# Side chains at the interface of a minibinder and a thioredoxin-like protein

The target is a thioredoxin-like fold domain-containing protein from unclassified Candidatus Bathyarchaeota: MIKIEYFHNPVCPYCPAAKRLLTKVIEGLNDIKLIDVNTYTEEGITRGTSLNLMAVPAIAINGVVKLTGWPFEAEDLLAYIDEAREK

The starting design is a 73-residue minibinder: GSKEDEAVRKALSIAYLVFAGNEEVQRLIREAESQGDAKIIARMLKEIIETNDLPERIKRVLLRHVRRVEEAA

The target site centres on a helix bearing Glu42, Ile45, Gly48 and Thr49. Loops flank it, with Thr39 to Thr41 on one side, Asn52 to Val56 on the other, and Asn9 nearby. The binder meets this surface mainly through helices 1 and 4.

All structures and binding effects here are computed predictions, not experimental findings. Each candidate is made from, and compared with, the best sequence so far, called the working design.

1. Ile14 to Phe and Ile58 to Leu come together. Ile14 touches target Ile45 and Thr49, while Ile58 touches target Tyr40, Thr41 and Ile45. The binder bearing both is predicted to stick better, and becomes the working design. Phe14 keeps the same partners and Leu58 only Tyr40. Binder Ser13 gains packing and the Leu17 backbone bonds to target Asn9, which may outweigh a lost salt bridge. Neither substitution can be credited alone.

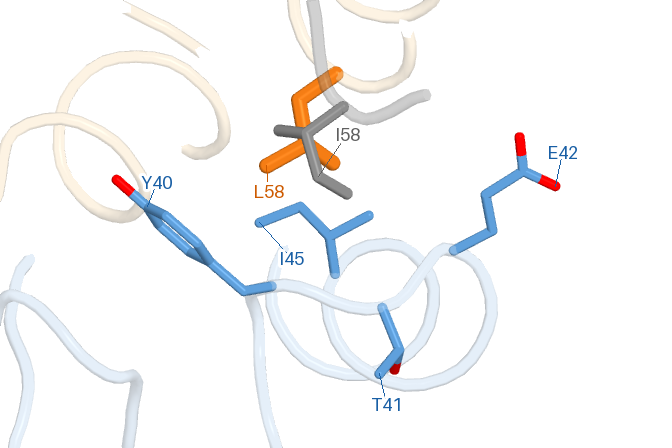
Ile58 to Leu beside target Tyr40 and Ile45, with the old side chain gray, the new orange and target residues blue. The close-ups each come from a single predicted structure, whose polar contacts are dashed; the text follows the consensus of the predictions, so the two can differ.

2. Ala15 to His alters a helix 1 position with no steady target contact. The substitution reduces predicted binding. His15 finds no partner either, but binder Ser13 and Leu17 lose their hydrogen bonds to the target, suggesting an indirect shift in how the helix sits.

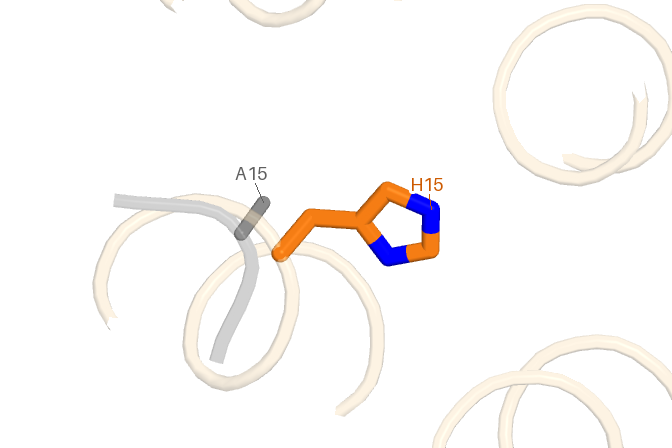
Ala15 to His, with no target residue near enough to draw.

3. Ser13 to Tyr, Ala20 to Leu and Leu58 to Tyr are combined. Ser13 hydrogen-bonds to the backbone of target Leu53, Ala20 grazes target Asn9 and Val56, and Leu58 rests on target Tyr40. With these in the sequence, expected affinity is far lower. No reliable complex emerges; three larger side chains may overcrowd the interface.

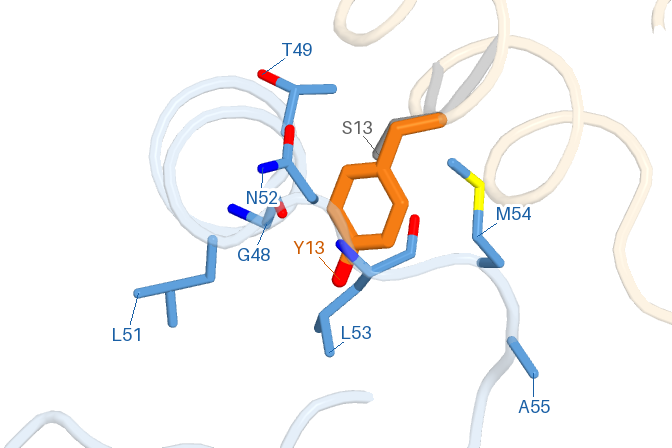
Ser13 to Tyr, laid onto the earlier pose, near target Thr49 and Leu53.

4. Leu17 to Phe enlarges a side chain nestled among target Ile45, Gly48, Leu53 and Ala55. This candidate is predicted to stick far worse than the working design. Its placement is uncertain, but a hollow that accepts leucine plausibly cannot hold a rigid ring.

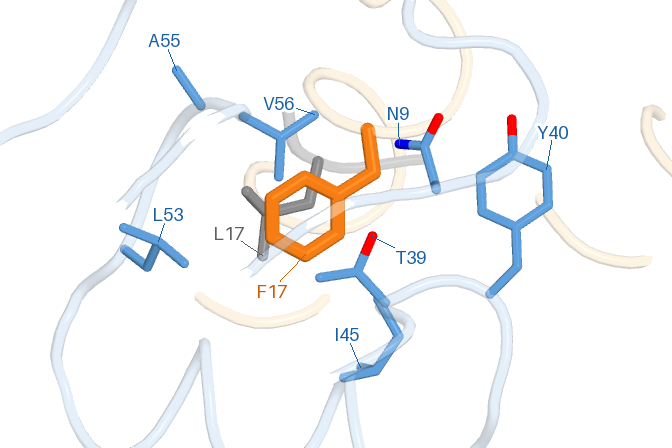
Leu17 to Phe among target Ile45, Leu53 and Ala55.

5. Ser13 to Ala removes the hydroxyl from a residue that bonds to target Leu53 and lies against Thr49, Asn52 and Met54. In this binder, the substitution sharply reduces modelled binding. Ala13 only brushes the target, and binder Leu17 loses its bond to target Asn9. The hydroxyl probably anchors helix 1.

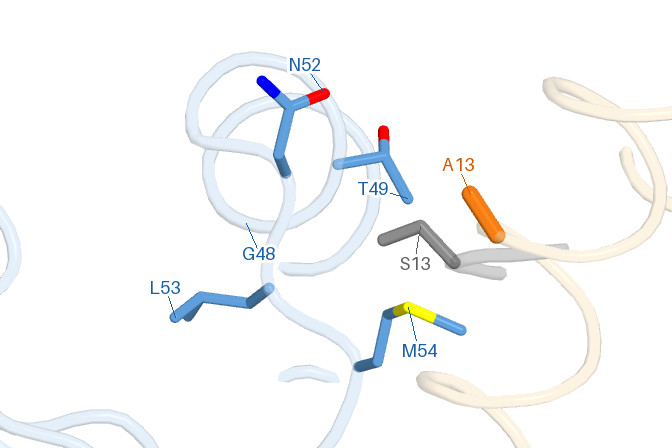
Ser13 to Ala near target Thr49, Leu53 and Met54.

6. Ser13 to Asn offers the backbone of target Leu53 a different polar partner. Once it is in the sequence, predicted affinity is far lower. No dependable binding geometry appears. Polarity alone seems insufficient, perhaps because the bond requires serine's short reach.

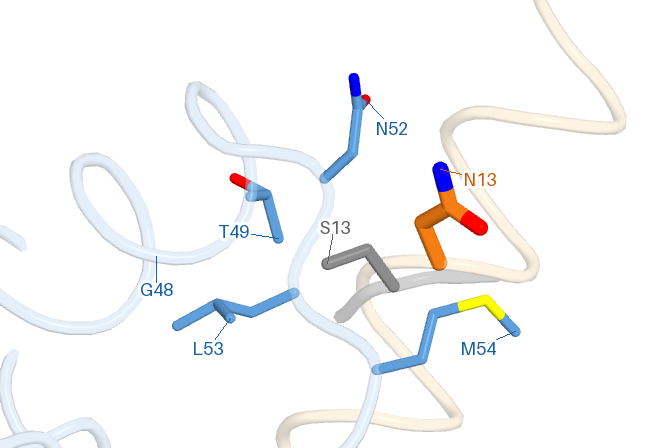
Ser13 to Asn near target Asn52, Leu53 and Met54.

7. Phe14 to Leu replaces the ring lying on target Ile45 and Thr49. The binder bearing Leu14 is predicted to hold the target far less well. It cannot be placed with confidence, and the earlier contacts do not explain why another hydrophobic residue fares so poorly.

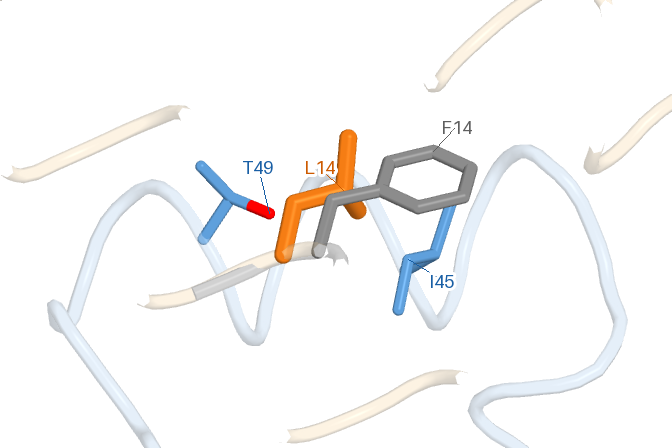
Phe14 to Leu beside target Ile45 and Thr49.

8. Val18 to Thr changes a residue that packs against target Tyr40 and bonds to it through the backbone. The substitution greatly reduces computed binding. The backbone bond survives, but the packing goes, as does the hydrogen bond from binder Ser13. Since the two side chains are similar in shape, the added polarity is the likely cost.

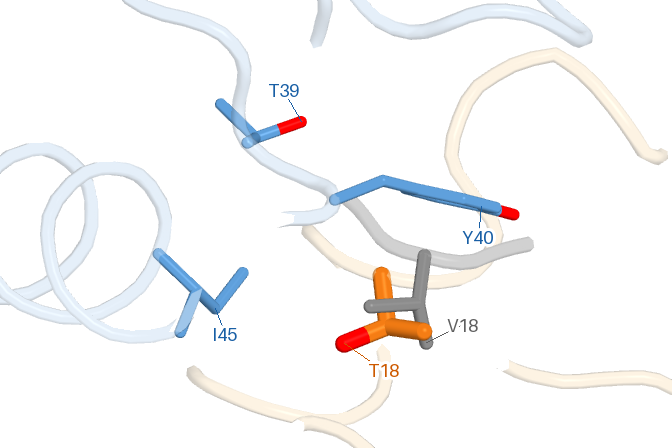
Val18 to Thr near target Thr39, Tyr40 and Ile45.

9. Leu58 to Phe puts a ring where leucine meets target Tyr40. With Phe58 in place, expected affinity is lower. The ring still touches Tyr40, but binder Val18 no longer packs there and Leu17 loses its bond to target Asn9. The extra bulk may displace these neighbours.

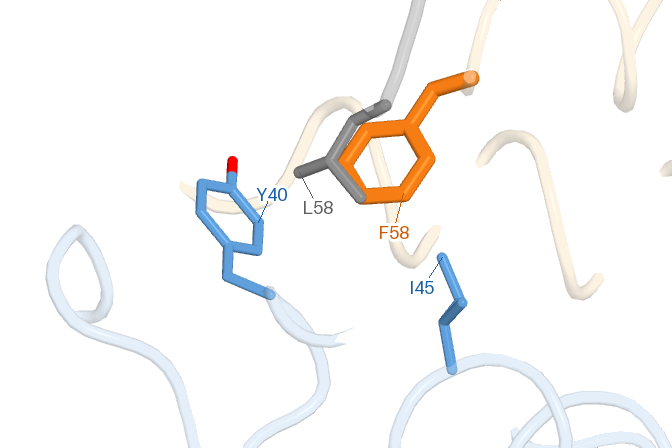
Leu58 to Phe beside target Tyr40 and Ile45.

10. Ala20 to Gly and Pro55 to Ser accompany Leu58 to Phe. Ala20 skims the target's loops, while Pro55 and Leu58 lean on target Tyr40. This candidate is predicted to stick far worse. No trustworthy complex results. Phe58 is already unfavorable alone, and glycine and serine may also loosen the binder's loops.

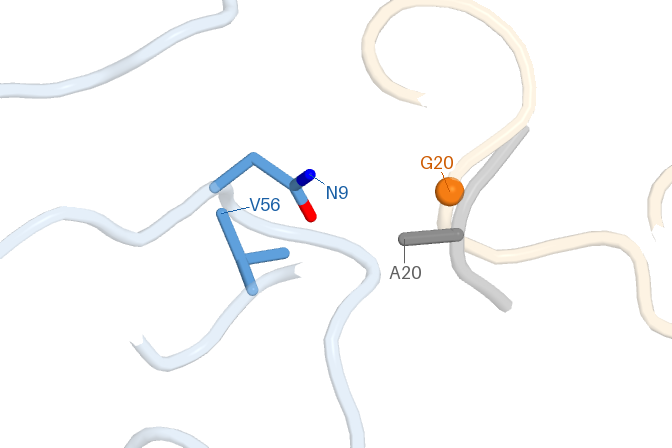
Ala20 to Gly near target Asn9 and Val56.

11. Phe14 to Ala trims the side chain over target Ile45 and Thr49 to a methyl group. The substitution greatly boosts predicted binding and enters the working design. Ala14 hardly reaches the target, but binder Leu17 gains packing and a backbone bond with target Thr39, and binder Val18 meets target Ile45. Helix 1 may seat better, although size alone cannot explain why phenylalanine outperforms leucine.

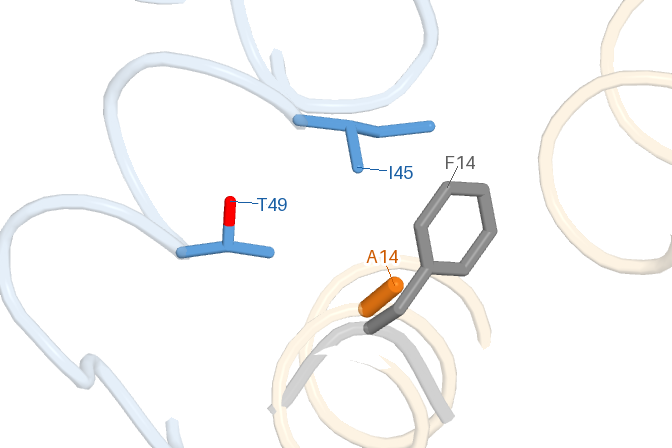
Phe14 to Ala beside target Ile45 and Thr49.

12. Binder Ile40 to Val is paired with Leu58 to Lys. Ile40, in helix 3, has no steady target contact; Leu58 now touches target Tyr40 and Thr41. With both in the sequence, modelled affinity is far lower. The binder finds no convincing position. A charge on this largely nonpolar patch may be responsible, though valine could also disturb the binder's fold.

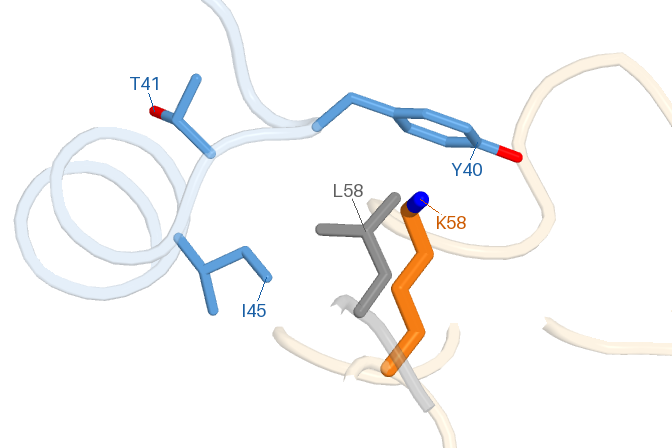
Leu58 to Lys near target Tyr40, Thr41 and Ile45.

13. Gly1 to Ser, Leu54 to Tyr and His65 to Tyr arrive together. Gly1 has no steady partner, Leu54 grazes target Tyr40, and His65 grazes target Ile45. The binder bearing all three is predicted to stick better, and they are carried forward. Ser1 and Tyr54 add no contacts, whereas Tyr65 covers target Ile45 and Thr49 and hydrogen-bonds to the latter. Tyrosine's ring and hydroxyl plausibly suit this mixed surface, but its contribution is not isolated.

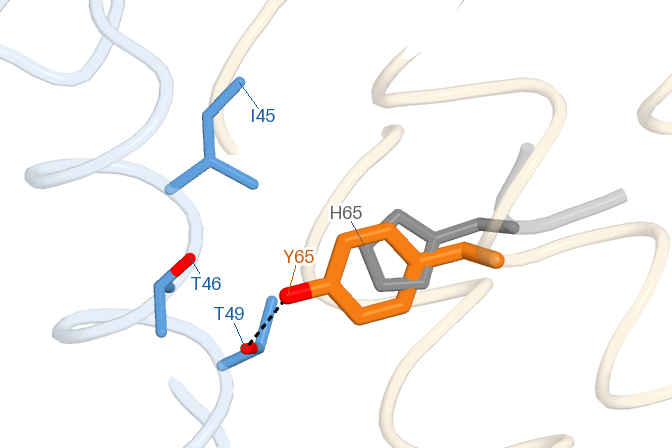
His65 to Tyr near target Ile45, Thr46 and Thr49.

14. Arg9 to Lys joins Ser13 to Asn and Leu17 to Tyr. Arg9 brushes target Asn52 and Met54, Ser13 bonds to target Leu53, and Leu17 fits against target Thr39, Gly48 and Leu53. The combination sharply reduces predicted binding. No reliable arrangement is found, echoing the separate results for Asn13 and for a ring at position 17.

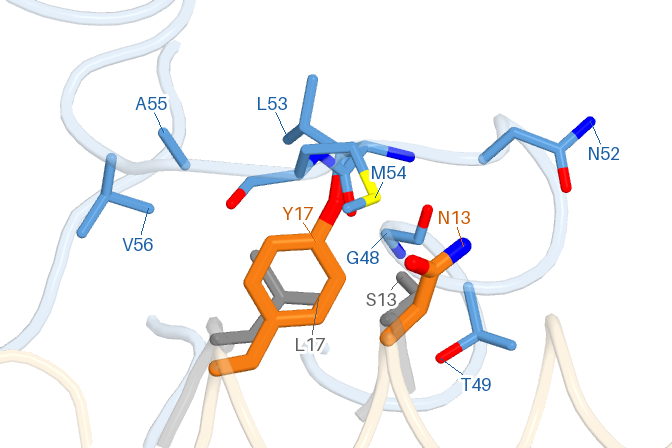
Leu17 to Tyr and Ser13 to Asn near target Gly48, Thr49 and Leu53.

15. Leu58 to Ile and Tyr65 to His restore two starting residues. Leu58 contacts target Tyr40, Thr41 and Ile45, and Tyr65 contacts target Ile45 and Thr49. Once both are changed, expected affinity is lower. Ile58 keeps the same partners, while His65 still touches Thr49 but lacks the hydrogen bond and the Ile45 packing. This suggests, without proving, that Tyr65 matters.

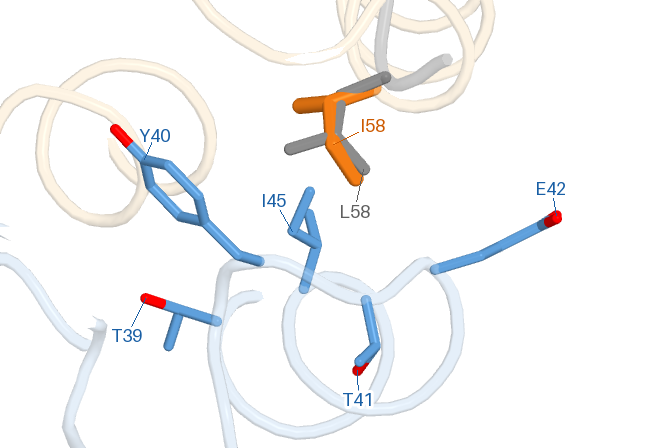
Leu58 to Ile near target Tyr40, Thr41 and Ile45.

16. Arg9 to Glu, Tyr16 to Ile and Val18 to Phe all alter helix 1. Arg9 lightly touches target Asn52 and Met54, Tyr16 rests on Met54, and Val18 on target Ile45. This candidate is predicted to stick far worse. Ile16 retains Met54, but Phe18 packs against target Tyr40, which loses its contacts with binder Pro55 and Arg57. Crowding there is one possible cause.

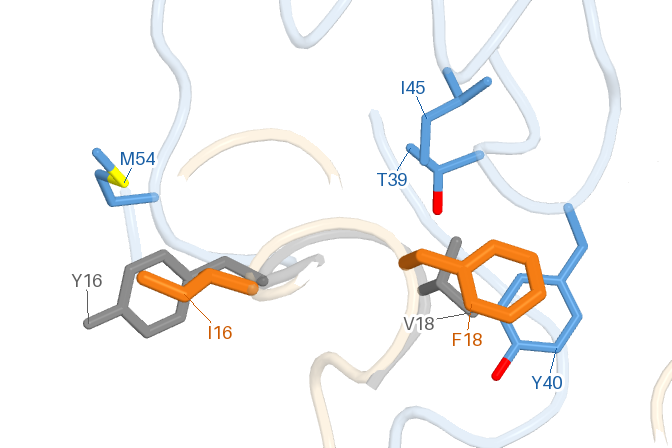
Val18 to Phe and Tyr16 to Ile near target Tyr40, Ile45 and Met54.

17. Leu12 to Ile, Tyr16 to Met and Leu58 to Met are combined. Leu12 grazes target Met54, Tyr16 lies against it, and Leu58 spans target Tyr40, Thr41 and Ile45. In this binder, the set reduces computed binding. All three new residues pack against those partners, but binder Ser13 loses some packing and Leu17 loses its bond to target Thr39. Added nonpolar contact apparently does not compensate.

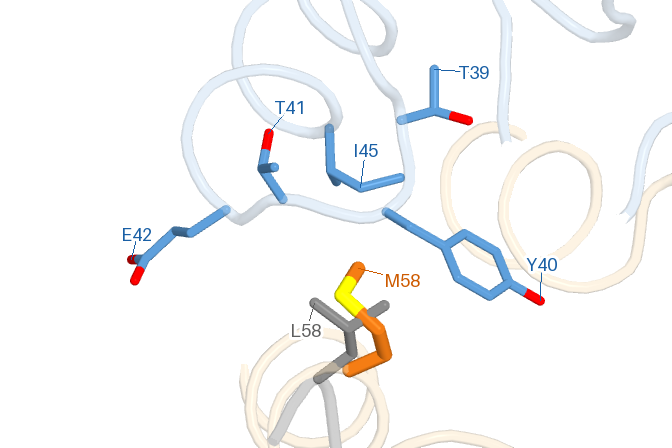
Leu58 to Met near target Tyr40, Thr41 and Ile45.

18. Arg9 to Thr and Leu58 to Ser shorten two side chains, the first skimming target Asn52 and Met54, the second covering target Tyr40, Thr41 and Ile45. With both in place, predicted affinity is far lower. Thr9 settles against Asn52, but Ser58 scarcely reaches Ile45, and binder Arg57 loses its bond to target Tyr40. Uncovering this patch probably loosens helix 4.

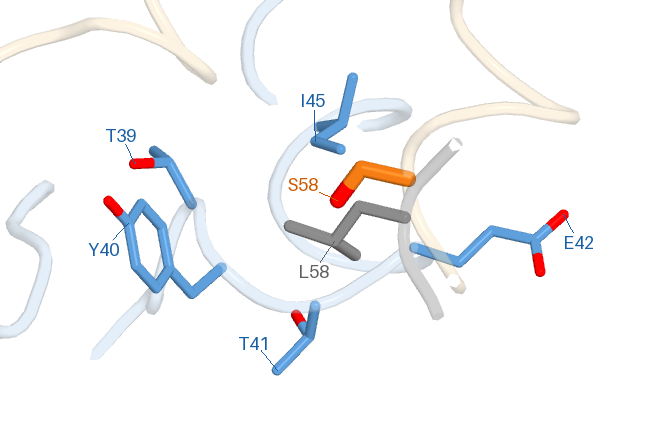
Leu58 to Ser near target Tyr40, Thr41 and Ile45.

The best design overall is candidate 13: SSKEDEAVRKALSAAYLVFAGNEEVQRLIREAESQGDAKIIARMLKEIIETNDYPERLKRVLLRYVRRVEEAA

It carries Gly1 to Ser, Ile14 to Ala, Leu54 to Tyr, Ile58 to Leu and His65 to Tyr. Its interface is modelled with confidence, and its predicted binding is far better than that of the starting design.

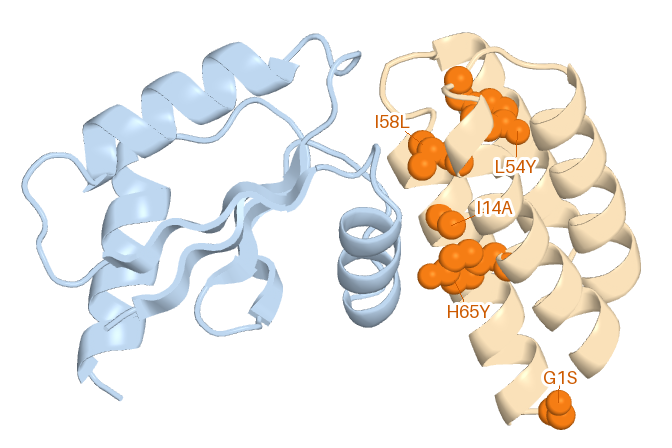
The final complex, with the target pale blue, the binder pale orange and substituted side chains as orange spheres.

Against this target, the predictions favor a closely fitted binder helix 1. Ser13 supplies a short hydrogen-bonding side chain for the backbone of target Leu53, and alanine is the best residue tried at position 14. Leu17 and Val18 supply aliphatic packing while their backbones bond to target Asn9, Thr39 and Tyr40, and binder Tyr16 covers target Met54.

On helix 4, the favored combination is a medium-sized nonpolar leucine at 58, against target Tyr40, Thr41 and Ile45, with tyrosine at 65, reaching target Ile45 and Thr49. Binder Arg60 and Arg64 form salt bridges with target Glu42, although no candidate tests them.

The predictions disfavor replacing binder Ser13, or introducing leucine at 14, histidine at 15, a ring at 17, threonine at 18 or phenylalanine at 58. A ring at 18 and a charged or small polar residue at 58 also look unfavorable, though these appear only alongside other substitutions. New contacts tend not to help when they come at the expense of the hydrogen bonds that hold helix 1.